The starting design was an antibody Fv, modelled against a regulatory protein from Alphaproteobacteria, with both of its chains touching the target.

Target sequence: MRMLKAGAVALIAVLPFAAHAEPYLLMAEEHGCYWCEKWNEEIAPIYPKTVEGRTAPLRRYDLHSETPDVVFERRVQYTPTFILVEDGKELGRIEGYPGEDFFWGLLTVMFQRAGIPLEEAS

Starting design: VH: EVQLVQSGAEVKKPGASVKVSCKASGYTLTDHFMHWVRQAPGQGLEWIGGISPEYGVAFYRRKFQGRVTMTADTSTSTVYMELSSLRSEDTAVYYCARSPSIKPLLDYWGQGTLVTVSS VL: DVQVTQSPSSLSASVGDRVTITCRSSESIDSSKAELGLSWYLHKPGKAPQLLIYEASTRASGVPDRFSGSGSGTDFTLTISSLQPEDFATYYCQQFDGSIITFGQGTKVEIK

Predicted complex (target, then binder):
């Protein structure tokens, strides 16, 4: 919560929080998706333990059988696709899984462009 | 229809830098990753790294970390690779190659750029 | 670093011959699905490399059906069923291990 400065909190302390959902990372997946399986093996176990995962917890949906309540910028057509969502609205996406190190770099920049600060660890 | 057209051959002295361009046509630059691969004389292919032009995020093989920078200019559909602190061992043909974001393969390649490093 | 070793390093063959090239990883990769990161390329001097096979066995668009790929785990094979004059080239396998791309050292195919 280092991004919420005391000055800003003091001015708007009475604002209701009910209208603002926490951001989350939405994963479109499907049965038989090899790169979804690679992501589940390499990233999924550690994601909730990272600053990224604490900032935007993972949610999943099946691309073919579910319709999430999200306004997408464009149709989601590939699996895996990772969509950063806030207040039911897509803020950015990563289409595909290009490998572990590449994914972390893409995720960081996606958060930055969306204006979602990553909380510093420790 | 997909084409990757690279900048021309370069001759450099040791310690200099080189910046090679790769102009993409026939597809939207930001829909794919772009990789750089080189071949030194008498040697095989060597992957250097890759970039997501959509986000401007690059990942480099450890051997090149600190000497290579990859960038993208989406307004001109062009990616760049800059290699600094050149050595004679960096003499090679440098290729750009496109990769679908969902598959780990290099489906289209540029024509190659010869970089010669000599005293 | 993961090494990818091709065998043989070079070979001589006649037009019409069946040619077999093997590719082996020096380190264990998730062997049940390693073929999904395995590709084959053809490279002639002065030309760009050309994708032949991806996912170990899927032929790229426009590649003649005399080219086929097979294998799993750490051992993969490229087969040219009937060598043609235009098939003189160096062939490379490529392994993606989930992080980096590694090429084999190449196999040069020459005519007798």
């Amino acid at each position: 919560m280092r991004m919420l400065k005391a000055g800003a909190v003091a001015l708007i302390a009475v604002l209701p929080f009910a209208a603002h959902a926490e951001p989350y990372l939405l994963m479109a997946e499907e049965h038989g998706c090899y790169w979804c399986e690679k992501w589940n093996e390499e990233i999924a176990p550690i994601y909730p333990k990272t600053v990224e995962g604490r900032t935007a917890p993972l949610r999943r949906y099946d691309l073919h059988s579910e319709t999430p309540d999200v306004v997408f910028e464009r149709r989601v057509q590939y699996t895996p696709t990772f969509i950063l969502v806030e207040d039911g609205k897509e803020l950015g996406r990563i289409e595909g899984y290009p490998g572990e190190d590449f994914f972390w770099g893409l995720l960081t920049v996606m958060f930055q462009r969306a204006g979602i600060p990553l909380e510093e660890a420790s | 229809e997909v084409q990757l057209v690279q900048s021309g051959a370069e001759v450099k002295k040791p310690g200099a830098s080189v910046k090679v361009s790769c102009k993409a046509s026939g597809y939207t630059l930001t829909d794919h990753f772009m990789h750089w691969v080189r071949q030194a004389p008498g040697q095989g292919l060597e992957w250097i790294g890759g970039i997501s032009p959509e986000y401007g995020v690059a990942f480099y093989r450890r051997k090149f970390q600190g000497r290579v920078t990859m960038t993208a200019d989406t307004s001109t559909s062009t990616v760049y690779m800059e290699l600094s602190s050149l050595r004679s061992e960096d003499t090679a043909v440098y290729y750009c190659a496109r990769s679908p974001s969902i598959k780990p393969l290099l489906d289209y390649w540029g024509q190659g750029t010869l970089v010669t490093v000599s005293s | 670093d993961v090494q990818v070793t091709q065998s043989p390093s070079s070979l001589s063959a006649s037009v019409g011959d069946r040619v077999t090239i093997t590719c082996r990883s020096s380190e264990s990769i998730d062997s049940s699905k390693a073929e999904l990161g395995l590709s084959w390329y053809l490279h002639k001097p002065g030309k760009a490399p050309q994708l032949l096979i991806y996912e170990a066995s899927t032929r790229a668009s426009g590649v003649p059906d005399r080219f086929s790929g097979s294998g799993s785990g750490t051992d993969f094979t490229l087969t040219i069923s009937s060598l043609q004059p235009e098939d003189f080239a160096t062939y490379y396998c490529q392994q993606f291990d989930g992080s980096i791309i590694t090429f084999g050292q190449g196999t040069k195919v020459e005519i007798k």

Numbering runs sequentially along each chain, without an antibody scheme. In CDR-H2, heavy-chain S52, E54, Y55, V57 and F59 lay along the target helix that carries D101, F102, L106, V109 and R113, while heavy-chain F33 of CDR-H1 met target P98 and F102. In CDR-H3, heavy-chain S101, I102 and P104 reached target E95, Y78 and W35, respectively. Light-chain K33 and L36 rested against target Y34, and light-chain F96 against target W35. All structures and changes in binding described here were computed, and none was measured.

The first mutant, heavy-chain F33→D + light-chain K33→R, ranked far lower than the start. The phenylalanine had covered target P98 and F102, and the lysine had leaned on target Y34. The mutant could not be placed reliably, so its contacts were unknown. Burying a charged aspartate against nonpolar rings is usually costly, but this pairing could not show which edit was responsible.

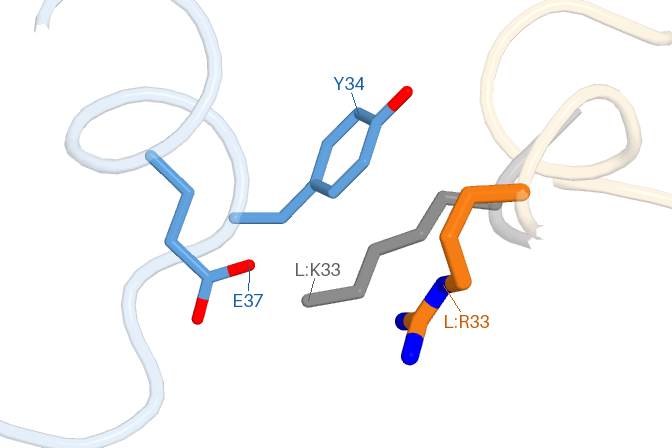
Light-chain K33→R is shown near target Y34 and E37, with the mutant laid onto the earlier pose, the old side chain in gray, the new one in orange and target residues in blue. Throughout, dashed lines are the polar contacts of just the one model drawn; some don't hold up in repeat predictions, and the text doesn't count them.

Heavy-chain G50→F + F59→W was predicted to weaken binding greatly. Heavy-chain G50 had only grazed target F102, while F59 had lain against target D101 and F102. No dependable pose emerged for the mutant. Both edits added bulk near the same target ring, so crowding was a plausible cause.

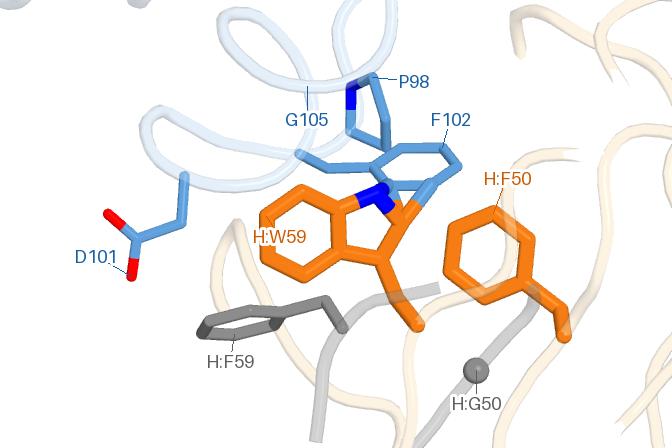
Heavy-chain G50→F + F59→W is shown with target P98, D101, F102 and G105.

Heavy-chain Y55→E ranked far worse than the start. The tyrosine had nestled against target L106, V109, M110 and R113 and hydrogen-bonded to the backbone of target R93, while its own backbone bonded to R113. The glutamate mutant had no convincing fit. Although a target arginine was nearby, a carboxylate was probably a poor partner for this largely hydrophobic patch.

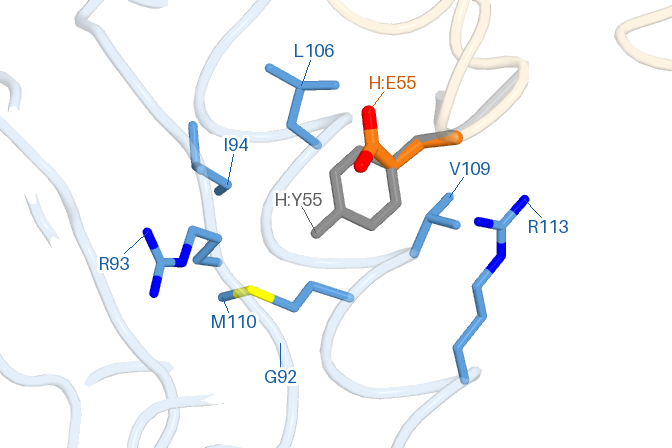
Heavy-chain Y55→E is overlaid on the earlier pose among target R93, L106, V109, M110 and R113.

With heavy-chain Y55→L, the design underperformed the start in silico by a wide margin, and its placement was uncertain. Leucine is hydrophobic, but it is shorter than tyrosine and has no hydroxyl to offer the backbone of target R93. Taken with the glutamate result, this suggested that the site needed the reach, ring and polar tip that tyrosine combines.

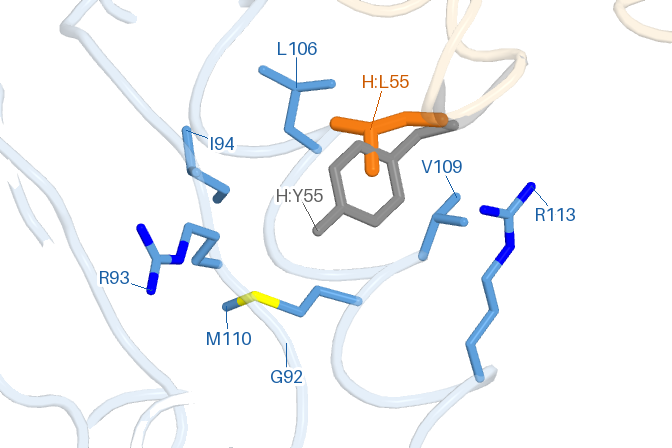
Heavy-chain Y55→L is overlaid on the earlier pose beside target R93, L106, V109, M110 and R113.

Heavy-chain V57→M was expected to give a much weaker binder. Valine had fitted against target F102, G105, L106 and V109, where the glycine lets a neighbour come close to the helix. The longer methionine may have had too little room, although there was no trustworthy pose in which to check this. The start remained the running best.

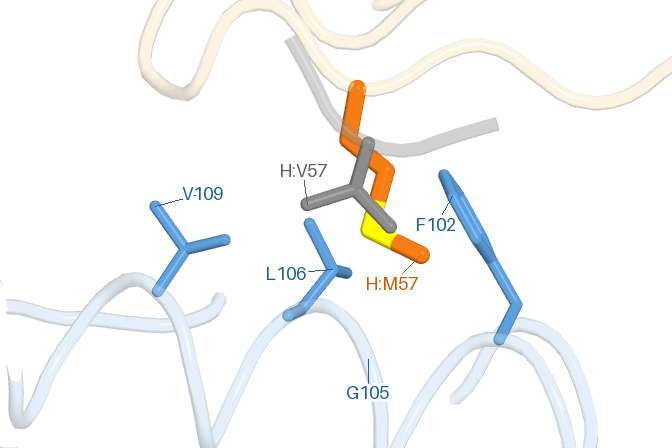
Heavy-chain V57→M is shown against target F102, G105, L106 and V109.

Heavy-chain P104→A ranked about level with the start. Proline had rested on target W35, whereas alanine made no lasting contact with the target. Apparently that contact was dispensable here, perhaps because light-chain F96 also covered the tryptophan. The edit was not kept.

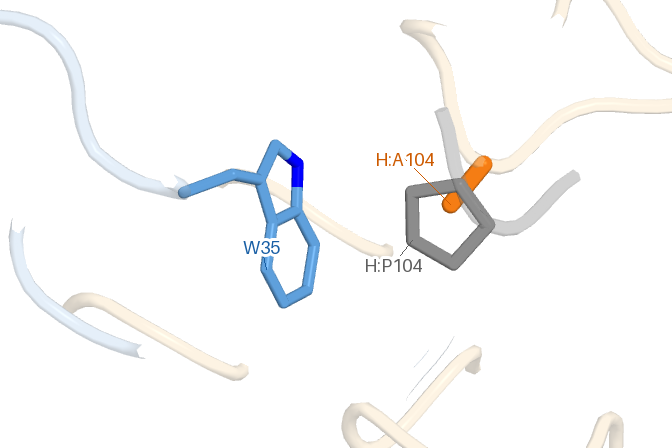
Heavy-chain P104→A is shown next to target W35.

Heavy-chain F33→Y was predicted to strengthen binding greatly, and this mutant became the running best. Tyrosine sat against target P98 and F102 just as phenylalanine had, so the contacts did not explain the gain. An aromatic ring suits both of those neighbours, and the added hydroxyl may have made it a better match for the polar edge of the site. Later mutants all carried this edit.

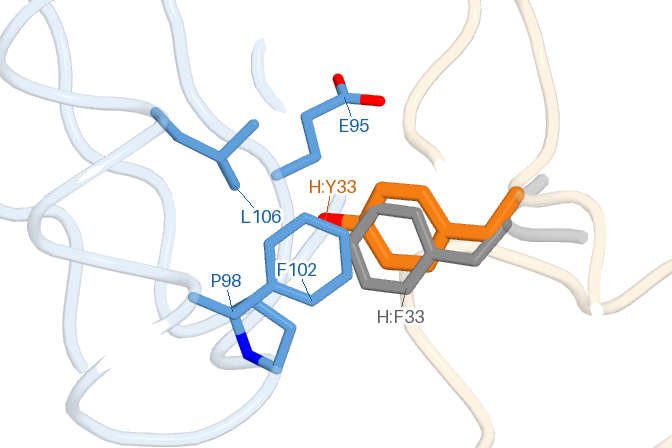
Heavy-chain F33→Y is shown with target E95, P98, F102 and L106.

Heavy-chain E54→A + Y55→Q ranked far lower than the new running best. The glutamate's backbone had hydrogen-bonded to target R113, and the tyrosine had spanned from target R93 to the helix. How the mutant sat could not be established. Since alanine can still make a backbone bond, losing the tyrosine seemed the likelier cause, in line with its earlier replacements, though the alanine edit was not tried alone.

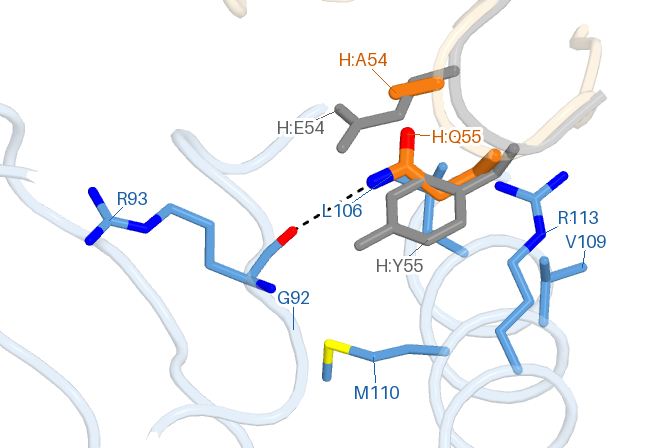
Heavy-chain E54→A + Y55→Q is shown among target R93, L106, V109, M110 and R113.

Heavy-chain P104→T underperformed the running best in silico. The contact with target W35 disappeared, while heavy-chain Y33 gained packing against target L106 and heavy-chain S101 against target E95. Alanine had given up the same contact without penalty in the starting design, so that loss alone was an unlikely explanation. The branched, polar threonine may have been harder for the loop to accommodate. Here, new contacts elsewhere did not mean a better design.

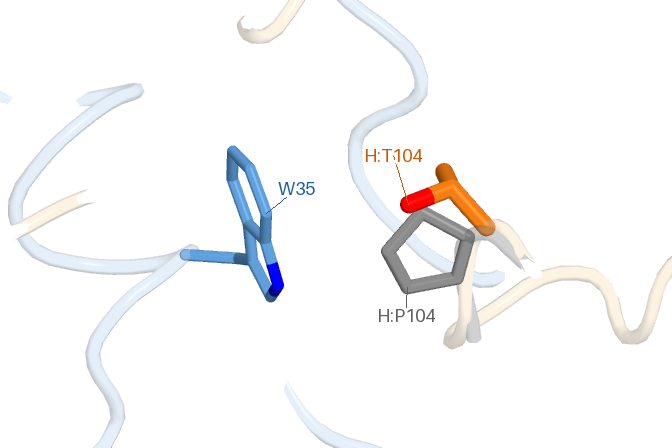
Heavy-chain P104→T is shown beside target W35.

For heavy-chain F59→R, the prediction was weaker binding. Phenylalanine had touched target D101 and F102, but arginine kept only F102, and heavy-chain S52 lost its own contact with that ring. No salt bridge to target D101 appeared, despite the opposite charges. A flat aromatic face seemed to serve this spot better than a flexible cation.

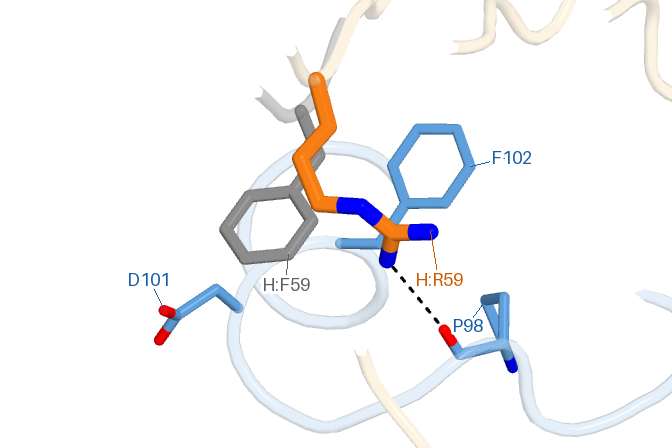
Heavy-chain F59→R is shown with target P98, D101 and F102.

Heavy-chain E54→D left predicted binding essentially unchanged. Aspartate preserved the backbone hydrogen bond to target R113 and added a salt bridge with it. Ion pairs near solvent often gain little over the interactions with water that they replace, which could account for the flat result. The running best kept its glutamate.

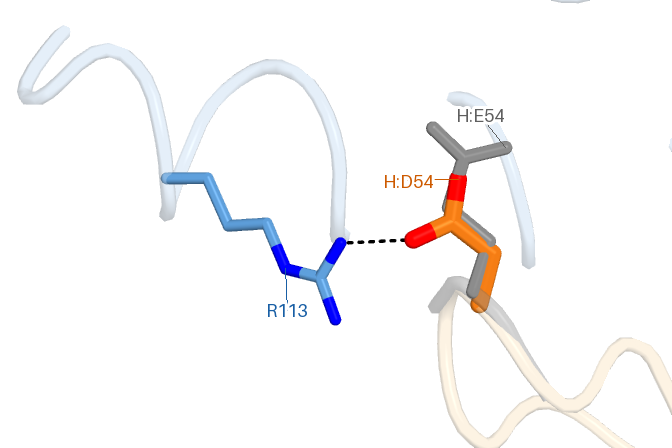
Heavy-chain E54→D is shown alongside target R113.

Light-chain K33→R + G98→D ranked higher than the running best, and both edits were carried forward. Beforehand, light-chain K33 had touched target Y34 and formed a salt bridge with target E37, and light-chain G98 had shared a backbone hydrogen bond with target G99. Afterwards, the arginine retained only the Y34 contact, and the aspartate sat near the like charges of target E42 and E100 without the old hydrogen bond. Those changes would ordinarily look unfavourable. However, light-chain S99 gained a hydrogen bond to the backbone of target P98, so CDR-L3 may have settled into a better position. The contacts explained the gain only in part, and neither edit could be credited alone.

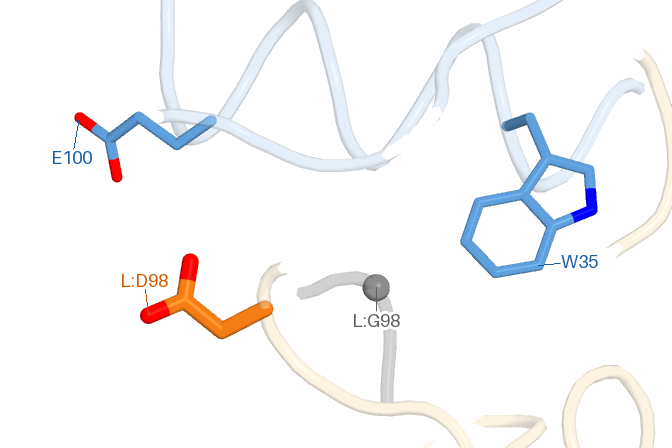
Light-chain G98→D is shown with target W35 and E100.

Light-chain D30→E made no appreciable difference to the ranking. Aspartate had just brushed target K38, and glutamate found no consistent partner, although light-chain S99 picked up a hydrogen bond to the backbone of target F102. Exchanging one acid for another at the fringe of the interface apparently mattered little, and the edit was left behind.

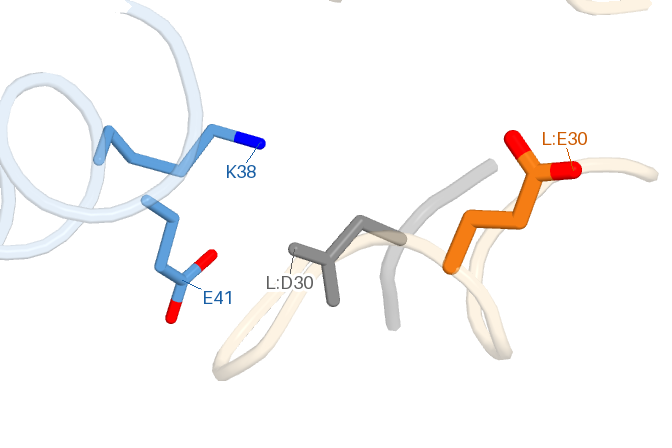
Light-chain D30→E is shown near target K38 and E41.

Heavy-chain S101→K outperformed the running best in silico and was kept. Serine had hydrogen-bonded to the backbone of target E95, in a strand, whereas lysine lay against that residue. Its longer side chain offered more surface, and its positive charge may have suited the acidic neighbour, although no salt bridge was seen.

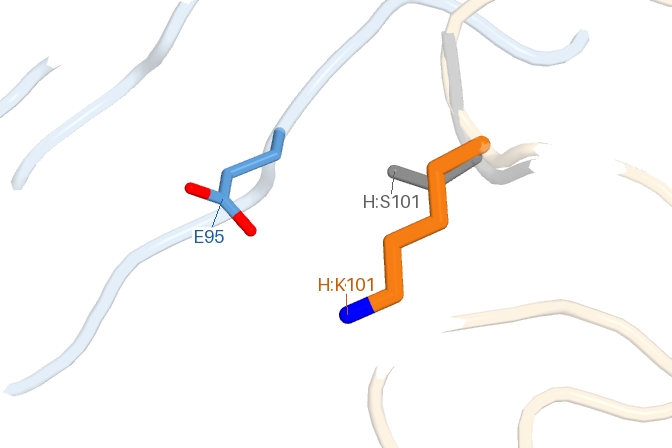
Heavy-chain S101→K is shown beside target E95.

The best design overall therefore carried heavy-chain F33→Y + S101→K and light-chain K33→R + G98→D. It ranked far better than the start, and its interface was predicted with confidence.

Final design: VH: EVQLVQSGAEVKKPGASVKVSCKASGYTLTDHYMHWVRQAPGQGLEWIGGISPEYGVAFYRRKFQGRVTMTADTSTSTVYMELSSLRSEDTAVYYCARSPKIKPLLDYWGQGTLVTVSS VL: DVQVTQSPSSLSASVGDRVTITCRSSESIDSSRAELGLSWYLHKPGKAPQLLIYEASTRASGVPDRFSGSGSGTDFTLTISSLQPEDFATYYCQQFDDSIITFGQGTKVEIK

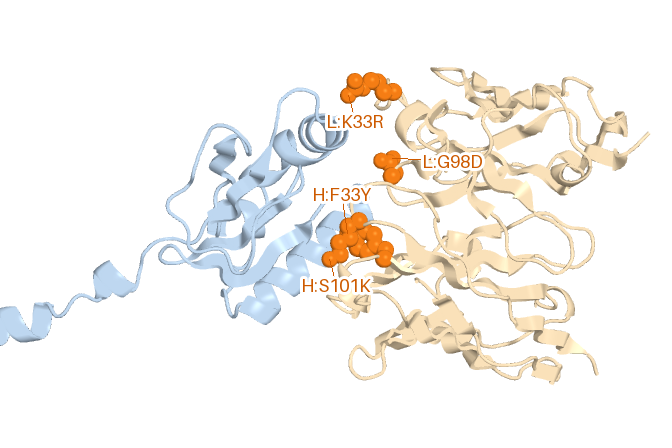
The whole final complex is shown with the target in pale blue, the binder in pale orange and the side chains that differ from the start as orange spheres.

For this target, the predictions favoured close-fitting aromatic and nonpolar side chains over target P98 and the helix face from F102 to R113. On the heavy chain, that meant tyrosine at 33, tyrosine at 55 to link the helix with the backbone of target R93, compact valine at 57 and phenylalanine at 59. They also favoured lysine at heavy-chain 101, beside target E95, and light-chain R33 and D98 as a pair. Heavy-chain I102 on target Y78, with light-chain L36 and F96 on target Y34 and W35, extended the interface, but these positions were never varied.

The predictions argued against replacing heavy-chain Y55 with a nonaromatic residue, lengthening heavy-chain V57, enlarging heavy-chain 50 and 59 together, or placing threonine at heavy-chain 104. They also disfavoured arginine at heavy-chain 59 and probably an acid at heavy-chain 33. Swapping acids at heavy-chain 54 or light-chain 30, or using alanine at heavy-chain 104, was tolerated but brought no predicted gain.